The target is the anaerobic ribonucleoside-triphosphate reductase-activating protein.

Target sequence: MKIRMSSTISYDSIVDGPGLRMVIWTQGCIHNCKECHNPQTHDLCGGFYMDTEEIINKVKSLKLQKGITLSGGEPFLQPEPLEEIAKEAKINGLDVWSYTGFTFEQLLDKKNRAYFKNLNLLKQIDILVDGKFIAEKKDISLKFRGSSNQRIIDVQKSLKYKQVFLVEQYMKDDLSIAE

Starting minibinder sequence: PSPREREFDYFLEAMVLLFAVIARRSGLSPNEIADAMYDAYFLLIGAPSEAEALEILRELAAKHGVGATDAELRRIAAILGRSAAAQEERRREQ

Structure prediction before any mutation:
Amino acid sequence: MKIRMSSTISYDSIVDGPGLRMVIWTQGCIHNCKECHNPQTHDLCGGFYMDTEEIINKVKSLKLQKGITLSGGEPFLQPEPLEEIAKEAKINGLDVWSYTGFTFEQLLDKKNRAYFKNLNLLKQIDILVDGKFIAEKKDISLKFRGSSNQRIIDVQKSLKYKQVFLVEQYMKDDLSIAE
Amino acid sequence: PSPREREFDYFLEAMVLLFAVIARRSGLSPNEIADAMYDAYFLLIGAPSEAEALEILRELAAKHGVGATDAELRRIAAILGRSAAAQEERRREQ
Repeated sequence: MKIRMSSTISYDSIVDGPGLRMVIWTQGCIHNCKECHNPQTHDLCGGFYMDTEEIINKVKSLKLQKGITLSGGEPFLQPEPLEEIAKEAKINGLDVWSYTGFTFEQLLDKKNRAYFKNLNLLKQIDILVDGKFIAEKKDISLKFRGSSNQRIIDVQKSLKYKQVFLVEQYMKDDLSIAE
Repeated sequence: PSPREREFDYFLEAMVLLFAVIARRSGLSPNEIADAMYDAYFLLIGAPSEAEALEILRELAAKHGVGATDAELRRIAAILGRSAAAQEERRREQ
């Protein structure tokens, strides 16, 4: 299956999730096109296609990485090829993190025409960092998020119990407690 | 290019053109543009027919106060129709 990439795969990231990460940088983003200004036609020429089988072979050869991270533009524009890659990562004992400019609720809205494809990808994701980057809420002290509106979600627990469960250790020390 | 590649390339082309139209014609804030583009993603992904895409685009423009011309919306819908044709070609190959 073909996937459009924004850059070559990173194998040594420590900032896109815990431990050493293999990062898959996808091409295409409705969130980022507005900030890059463009001309937008240049984004249409950006990146290159890889076969998921090639990426899966690289996943199988990993020695030091704790997991993979799905990032770049918007990963959920290409949920089908990413599901194949993430499934193989899980089979090989790697965890799977993904960034998205959408919210978890938006991805699972049944009015979303991609609902089933989004659900199938989410079933292969351990941790989702959801929400768009908001410059007014930028906080460089945050781990694995760029702005304070973004959430770090335990996807499998959230799917199981049909509500959002945050990963407390990655949210701020002074968590919002209704006290 | 494979049917899958053409399907995604046409979809991305349509979204980039729609962003350019919204950003240039509406006077919307960055957050309002983002909201319109999120609605566009949710309603247009999965390659609707050209006719269905045009109706969705007209409704989206009305909802968000986008000043797009009908000619602009028809151009975007035509591109989405090509994405739909590539998707149908991919399904026949399976």

All structures and binding changes described here are computational predictions for each variant, not measurements.

In this binder, V16->I in helix 1 is predicted to leave binding essentially unaltered. The valine rests against target L44, whereas the isoleucine only grazes it, so the extra methyl group appears to bring no useful burial. The starting design remains the parent sequence, the best design so far, on which the next variant is built.

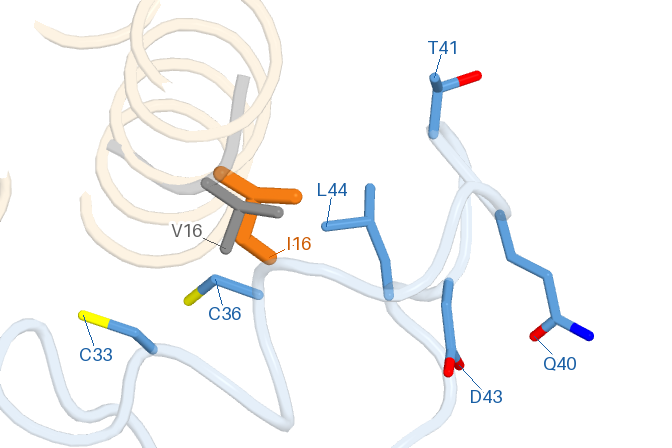
V16->I near target C33, C36 and L44, with the old side chain in gray, the new one in orange and target residues in blue. Each close-up shows one of several predicted models, with close polar atoms joined by dashes; the text follows the consensus of the predictions, so the two can differ.

For Y38->L in helix 2, predicted binding moves in neither direction. The tyrosine hydrogen-bonds to target H31 and the G101 backbone. Leucine cannot make these bonds, but it still lies against target F102 and K132, which suggests that nonpolar packing is sufficient here. The substitution is not retained.

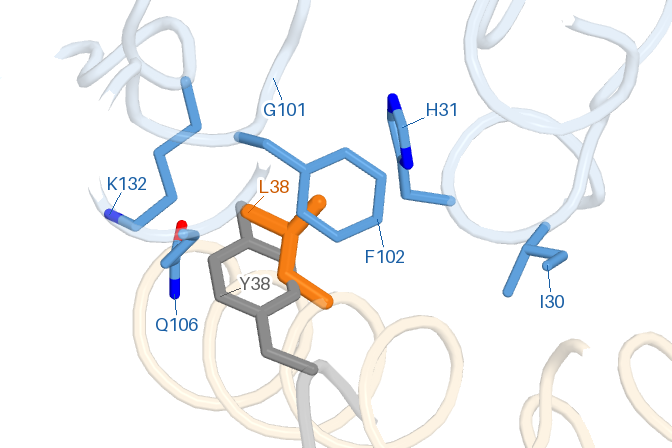
Y38->L with target H31, G101, F102 and K132.

Should F42->Q in helix 2 and A47->V in the following loop be adopted, the target is expected to be held far more tightly. The phenylalanine packs against target F102, Q106 and N112; glutamine keeps the Q106 contact and adds a hydrogen bond to that residue's backbone. Binder V47 brushes target R113, where alanine has no steady partner. An amide may suit this partly polar patch better than a ring, although the two contributions cannot be separated. Both substitutions enter the parent sequence.

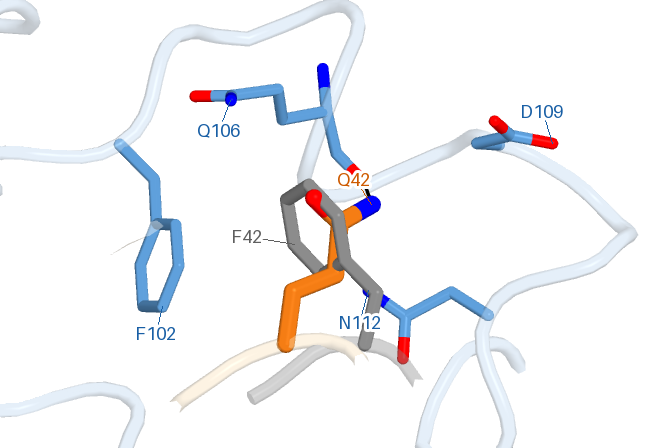
F42->Q with target F102, Q106, D109 and N112.

The modelled effect of F8->G with F11->I, both in helix 1, is strongly unfavorable for binding. In the parent sequence, F8 lies against target R4, L77 and Q78, and F11 also meets L77. The variant cannot be placed reliably on the target, so its contacts are unknown. Loss of aromatic packing and the poor helix propensity of glycine are both plausible causes. The pair is discarded.

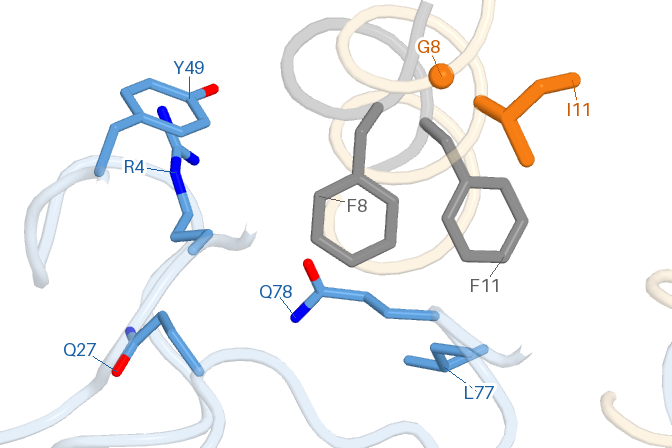
F8->G and F11->I with target R4, L77 and Q78.

Together, M37->T and Q42->I in helix 2 reduce predicted binding. Position 37 makes only marginal contact, with target H31 before and I30 after. Isoleucine at 42 gives up the hydrogen bond to the target Q106 backbone and lies against K111 and N112 instead, while its main chain bonds to that of R113. The cost may come from the lost bond or from placing two β-branched residues in a helix. Neither is kept.

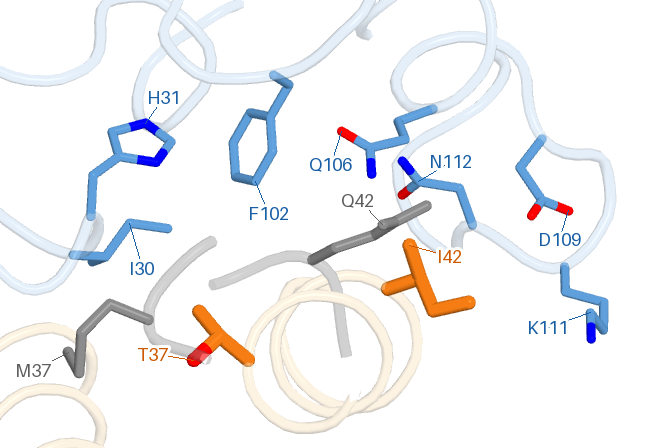
Q42->I and M37->T with target I30, H31, Q106, K111 and N112.

With M37->Y and Y38->W, the direction of computed binding is downward. The new tyrosine reaches target I30, while the tryptophan contacts target F102 and Q106 but lacks the hydrogen bond to E74 and the packing against H31 and G101 that Y38 makes in the parent sequence. Two enlarged neighbors may fit this surface poorly, though either alone could be responsible. The parent sequence stands.

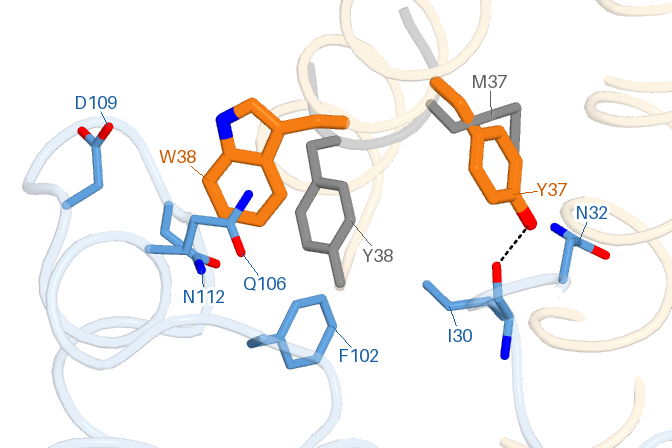
Y38->W and M37->Y near target I30, F102 and Q106, with the old binder superimposed on the new pose.

If F19->R is adopted in helix 1, the target is predicted to be held more tightly. Phenylalanine leans on target H31 and C36, whereas arginine forms a hydrogen bond to the backbone of target I30. This target loop seems better served by a long, flexible donor that can reach its main chain than by an aromatic ring. R19 is carried forward in the parent sequence.

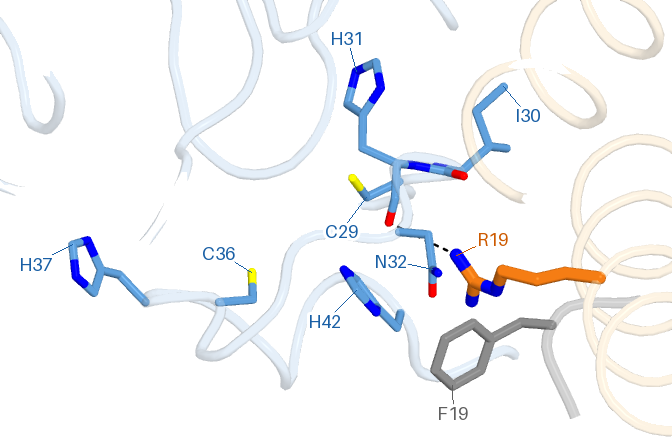
F19->R with target I30, H31 and C36.

The combination of Y38->S and Y41->I in helix 2 is neutral for predicted binding. The tyrosines' hydrogen bonds, to the target Q106 backbone and to N118 respectively, disappear, but both replacements still touch target F102, and I41 also keeps I30. Binder D35 gains a salt bridge to target K132, which may offset the losses. Neither ring appears indispensable, and the parent sequence is unchanged.

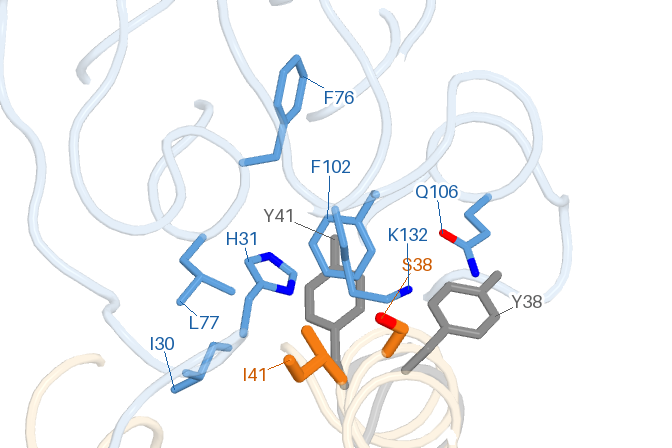
Y41->I and Y38->S with target I30, L77, F102 and Q106.

In this binder, D9->F in helix 1 with Y41->R in helix 2 sharply reduces modelled binding. In the parent sequence, D9 forms a salt bridge with target R4 and a hydrogen bond with Y49, while Y41 sits among target I30, L77 and F102. No dependable arrangement emerges for the variant. Removing a paired charge and introducing a charge into a hydrophobic patch could each be damaging, and both substitutions are dropped.

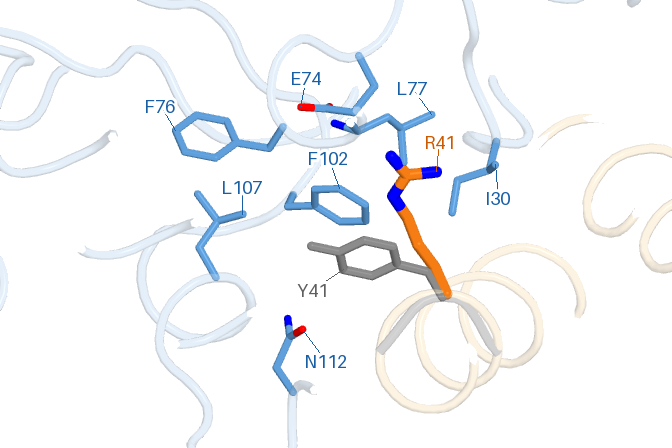
Y41->R near target I30, L77 and F102, with the variant superimposed on the earlier design's pose.

For G46->E, in the loop after helix 2, computed binding shows no clear shift. Glycine scarcely reaches target R113; glutamate forms a salt bridge with target K117 but also approaches the negatively charged E80. Attraction and repulsion may roughly cancel, and the parent sequence keeps its glycine.

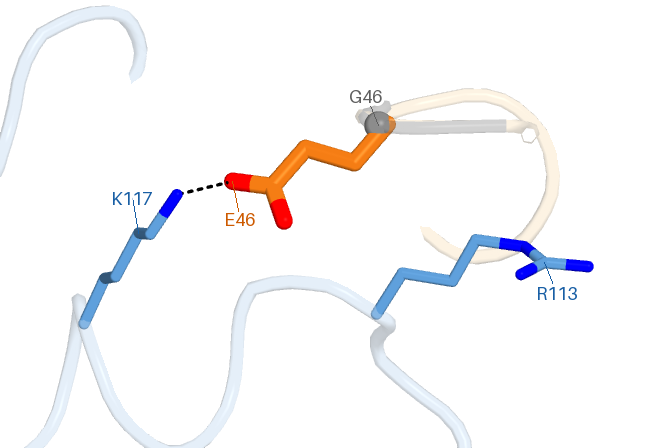
G46->E with target R113 and K117.

Should E5->M and F8->T be adopted in helix 1, the target is expected to be held far more weakly. Methionine preserves the packing against target K2 and Y49, though not the backbone hydrogen bond to Y49. Threonine retains only a glancing contact with target L77, where phenylalanine spans R4, L77 and Q78. This second large decline on replacing F8 points to the ring's importance, although neither variant changes it alone. The pair is rejected.

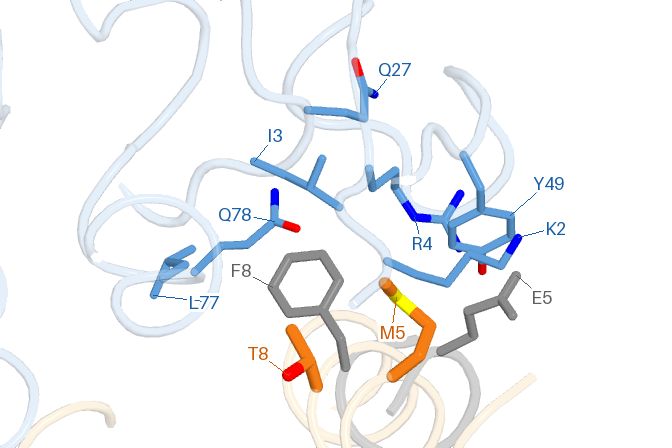
E5->M and F8->T with target K2, R4, Y49, L77 and Q78.

The predicted effect of R4->D in binder helix 1 with R90->H in helix 4 is neutral. Both arginines form salt bridges with target E80. After substitution, D4 touches only target K2 and H90 has no consistent partner. These bridges apparently contribute little, perhaps because water competes well for such charges. The parent sequence is retained.

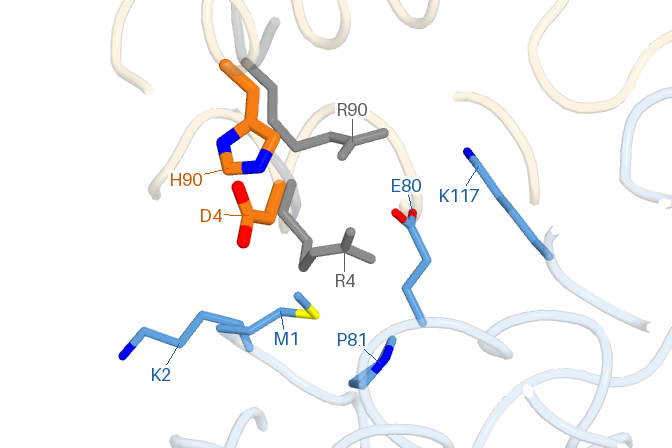
Binder R4->D and R90->H with target M1, K2, E80 and K117.

V16->N does not appreciably alter modelled binding. Asparagine maintains the valine's contact with target L44 and adds a hydrogen bond to the backbone of target H42. The new bond may only repay the cost of desolvating the amide. Together with the isoleucine variant, this suggests a tolerant position, and valine stays.

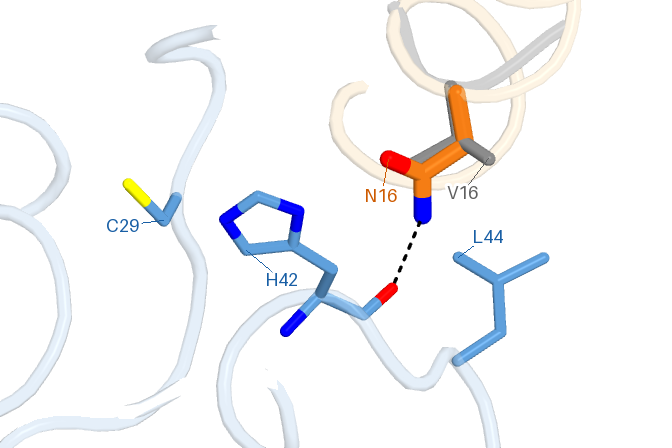
V16->N with target C29, H42 and L44.

When binder R4->E is combined with G46->E, predicted binding trends neither up nor down. E4 loses the arginine's salt bridge to target E80, but still packs against M1 and K2 and hydrogen-bonds to the K2 backbone. E46 again pairs with target K117 while lying close to E80. A positive charge at binder position 4 thus seems unnecessary. Neither substitution is carried forward.

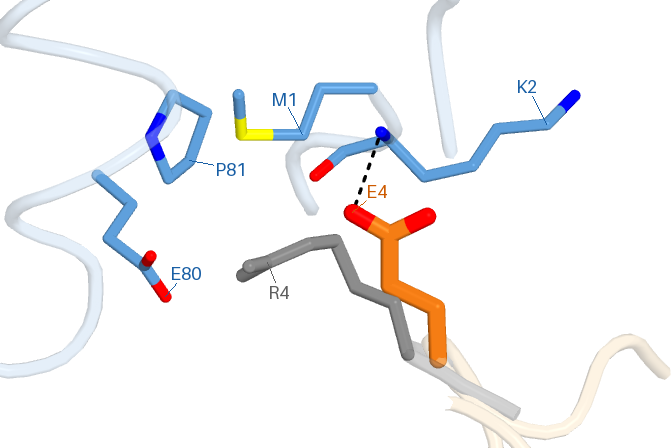
Binder R4->E with target M1, K2, E80 and P81.

If D9->E and L12->A are adopted in helix 1, the predicted hold on the target becomes far weaker. Glutamate preserves the salt bridge with target R4 but loses the aspartate's hydrogen bond and packing with Y49, and binder E5 also loses its backbone bond to that tyrosine. Alanine no longer reaches target G28 as leucine does. Charge alone does not appear to sustain this region, but the longer acid and the smaller hydrophobic residue cannot be assessed separately. The variant is set aside.

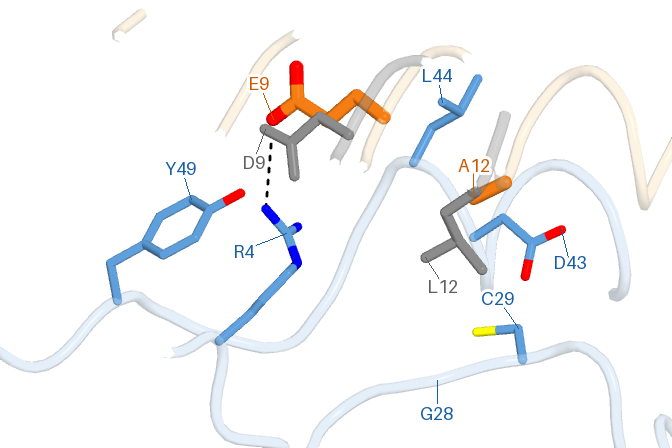
D9->E and L12->A with target R4, G28 and Y49.

The computed effect of D9->P alone is strongly unfavorable for binding. Proline only skims target R4, L44 and Y49, forming neither the aspartate's salt bridge nor its hydrogen bond. It also lacks a backbone NH and may distort helix 1. All three variants that replace D9 fare much worse, consistent with a need for a short acid that engages target R4 and Y49 together. The parent sequence keeps D9.

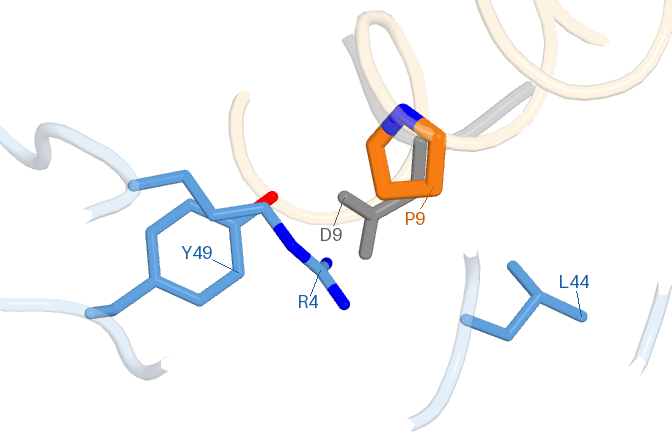
D9->P with target R4, L44 and Y49.

In this binder, R4->Q in helix 1 with Y41->M in helix 2 boosts predicted binding. Glutamine exchanges the salt bridge with target E80 for a hydrogen bond to the K2 backbone. Methionine keeps the tyrosine's packing against target L77 and F102, but not its contacts with I30, N112 and N118. Elsewhere, binder F11 gains contact with target L77, and binder R19 bonds to target H31. A flexible nonpolar side chain at 41 may let the helices settle more favorably, but neither substitution is tested alone. Both are retained.

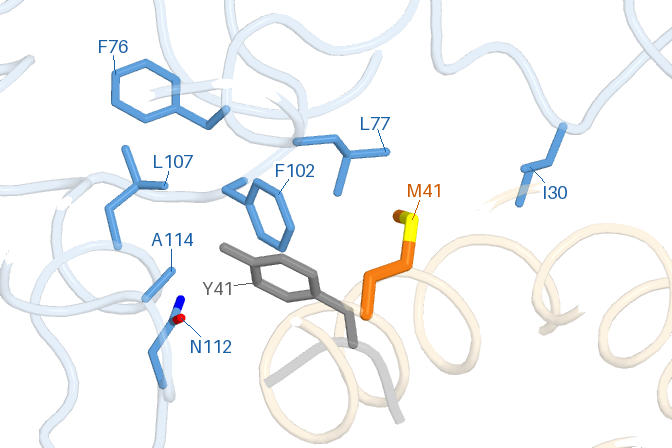
Y41->M with target I30, L77, F102 and N112.

This variant is the best of the series. It carries R4->Q, F19->R, Y41->M, F42->Q and A47->V, its interface is modelled with confidence, and its predicted binding is far better than that of the starting design.

Final sequence: PSPQEREFDYFLEAMVLLRAVIARRSGLSPNEIADAMYDAMQLLIGVPSEAEALEILRELAAKHGVGATDAELRRIAAILGRSAAAQEERRREQ

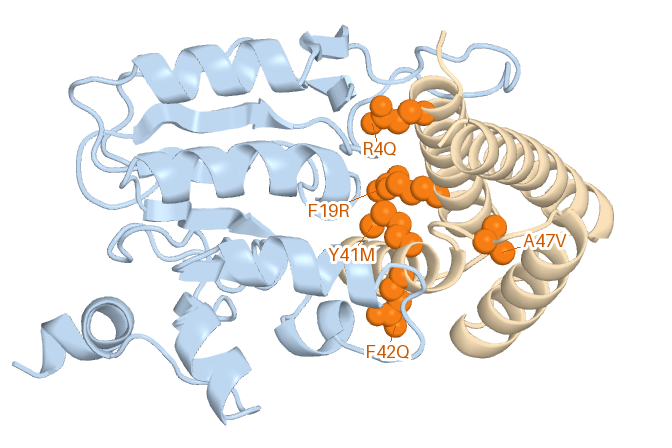
The final complex, with the target in pale blue, the binder in pale orange and the side chains that differ from the start as orange spheres.

Taken together, the predictions favor a binder anchored through helix 1, with an aromatic ring at position 8 against target R4, L77 and Q78, and an aspartate at position 9 engaging target R4 and Y49. Binder F11 and L12 are best preserved, although each is changed only alongside one of those two positions. At position 19, an arginine that can hydrogen-bond to the target loop at I30 and H31 is preferred over phenylalanine. On helix 2, the favored designs present an uncharged, hydrophobic side chain such as methionine at 41 to target L77 and F102, and a glutamine at 42 to target Q106. The gains at these two positions are shared with binder Q4 and V47, respectively.

The predictions disfavor small residues at binder position 8 and replacement of D9 and, on the evidence of paired substitutions only, arginine at 41, β-branched residues at 37 and 42, and added bulk at 37 and 38. Positions 4, 16, 46 and 90 tolerate the substitutions examined, and 38 accepts smaller residues. Salt bridges to target E80 or K117 appear to matter little for predicted binding, so the priority lies with the fit around target R4 and Y49 and with nonpolar cover of target L77 and F102.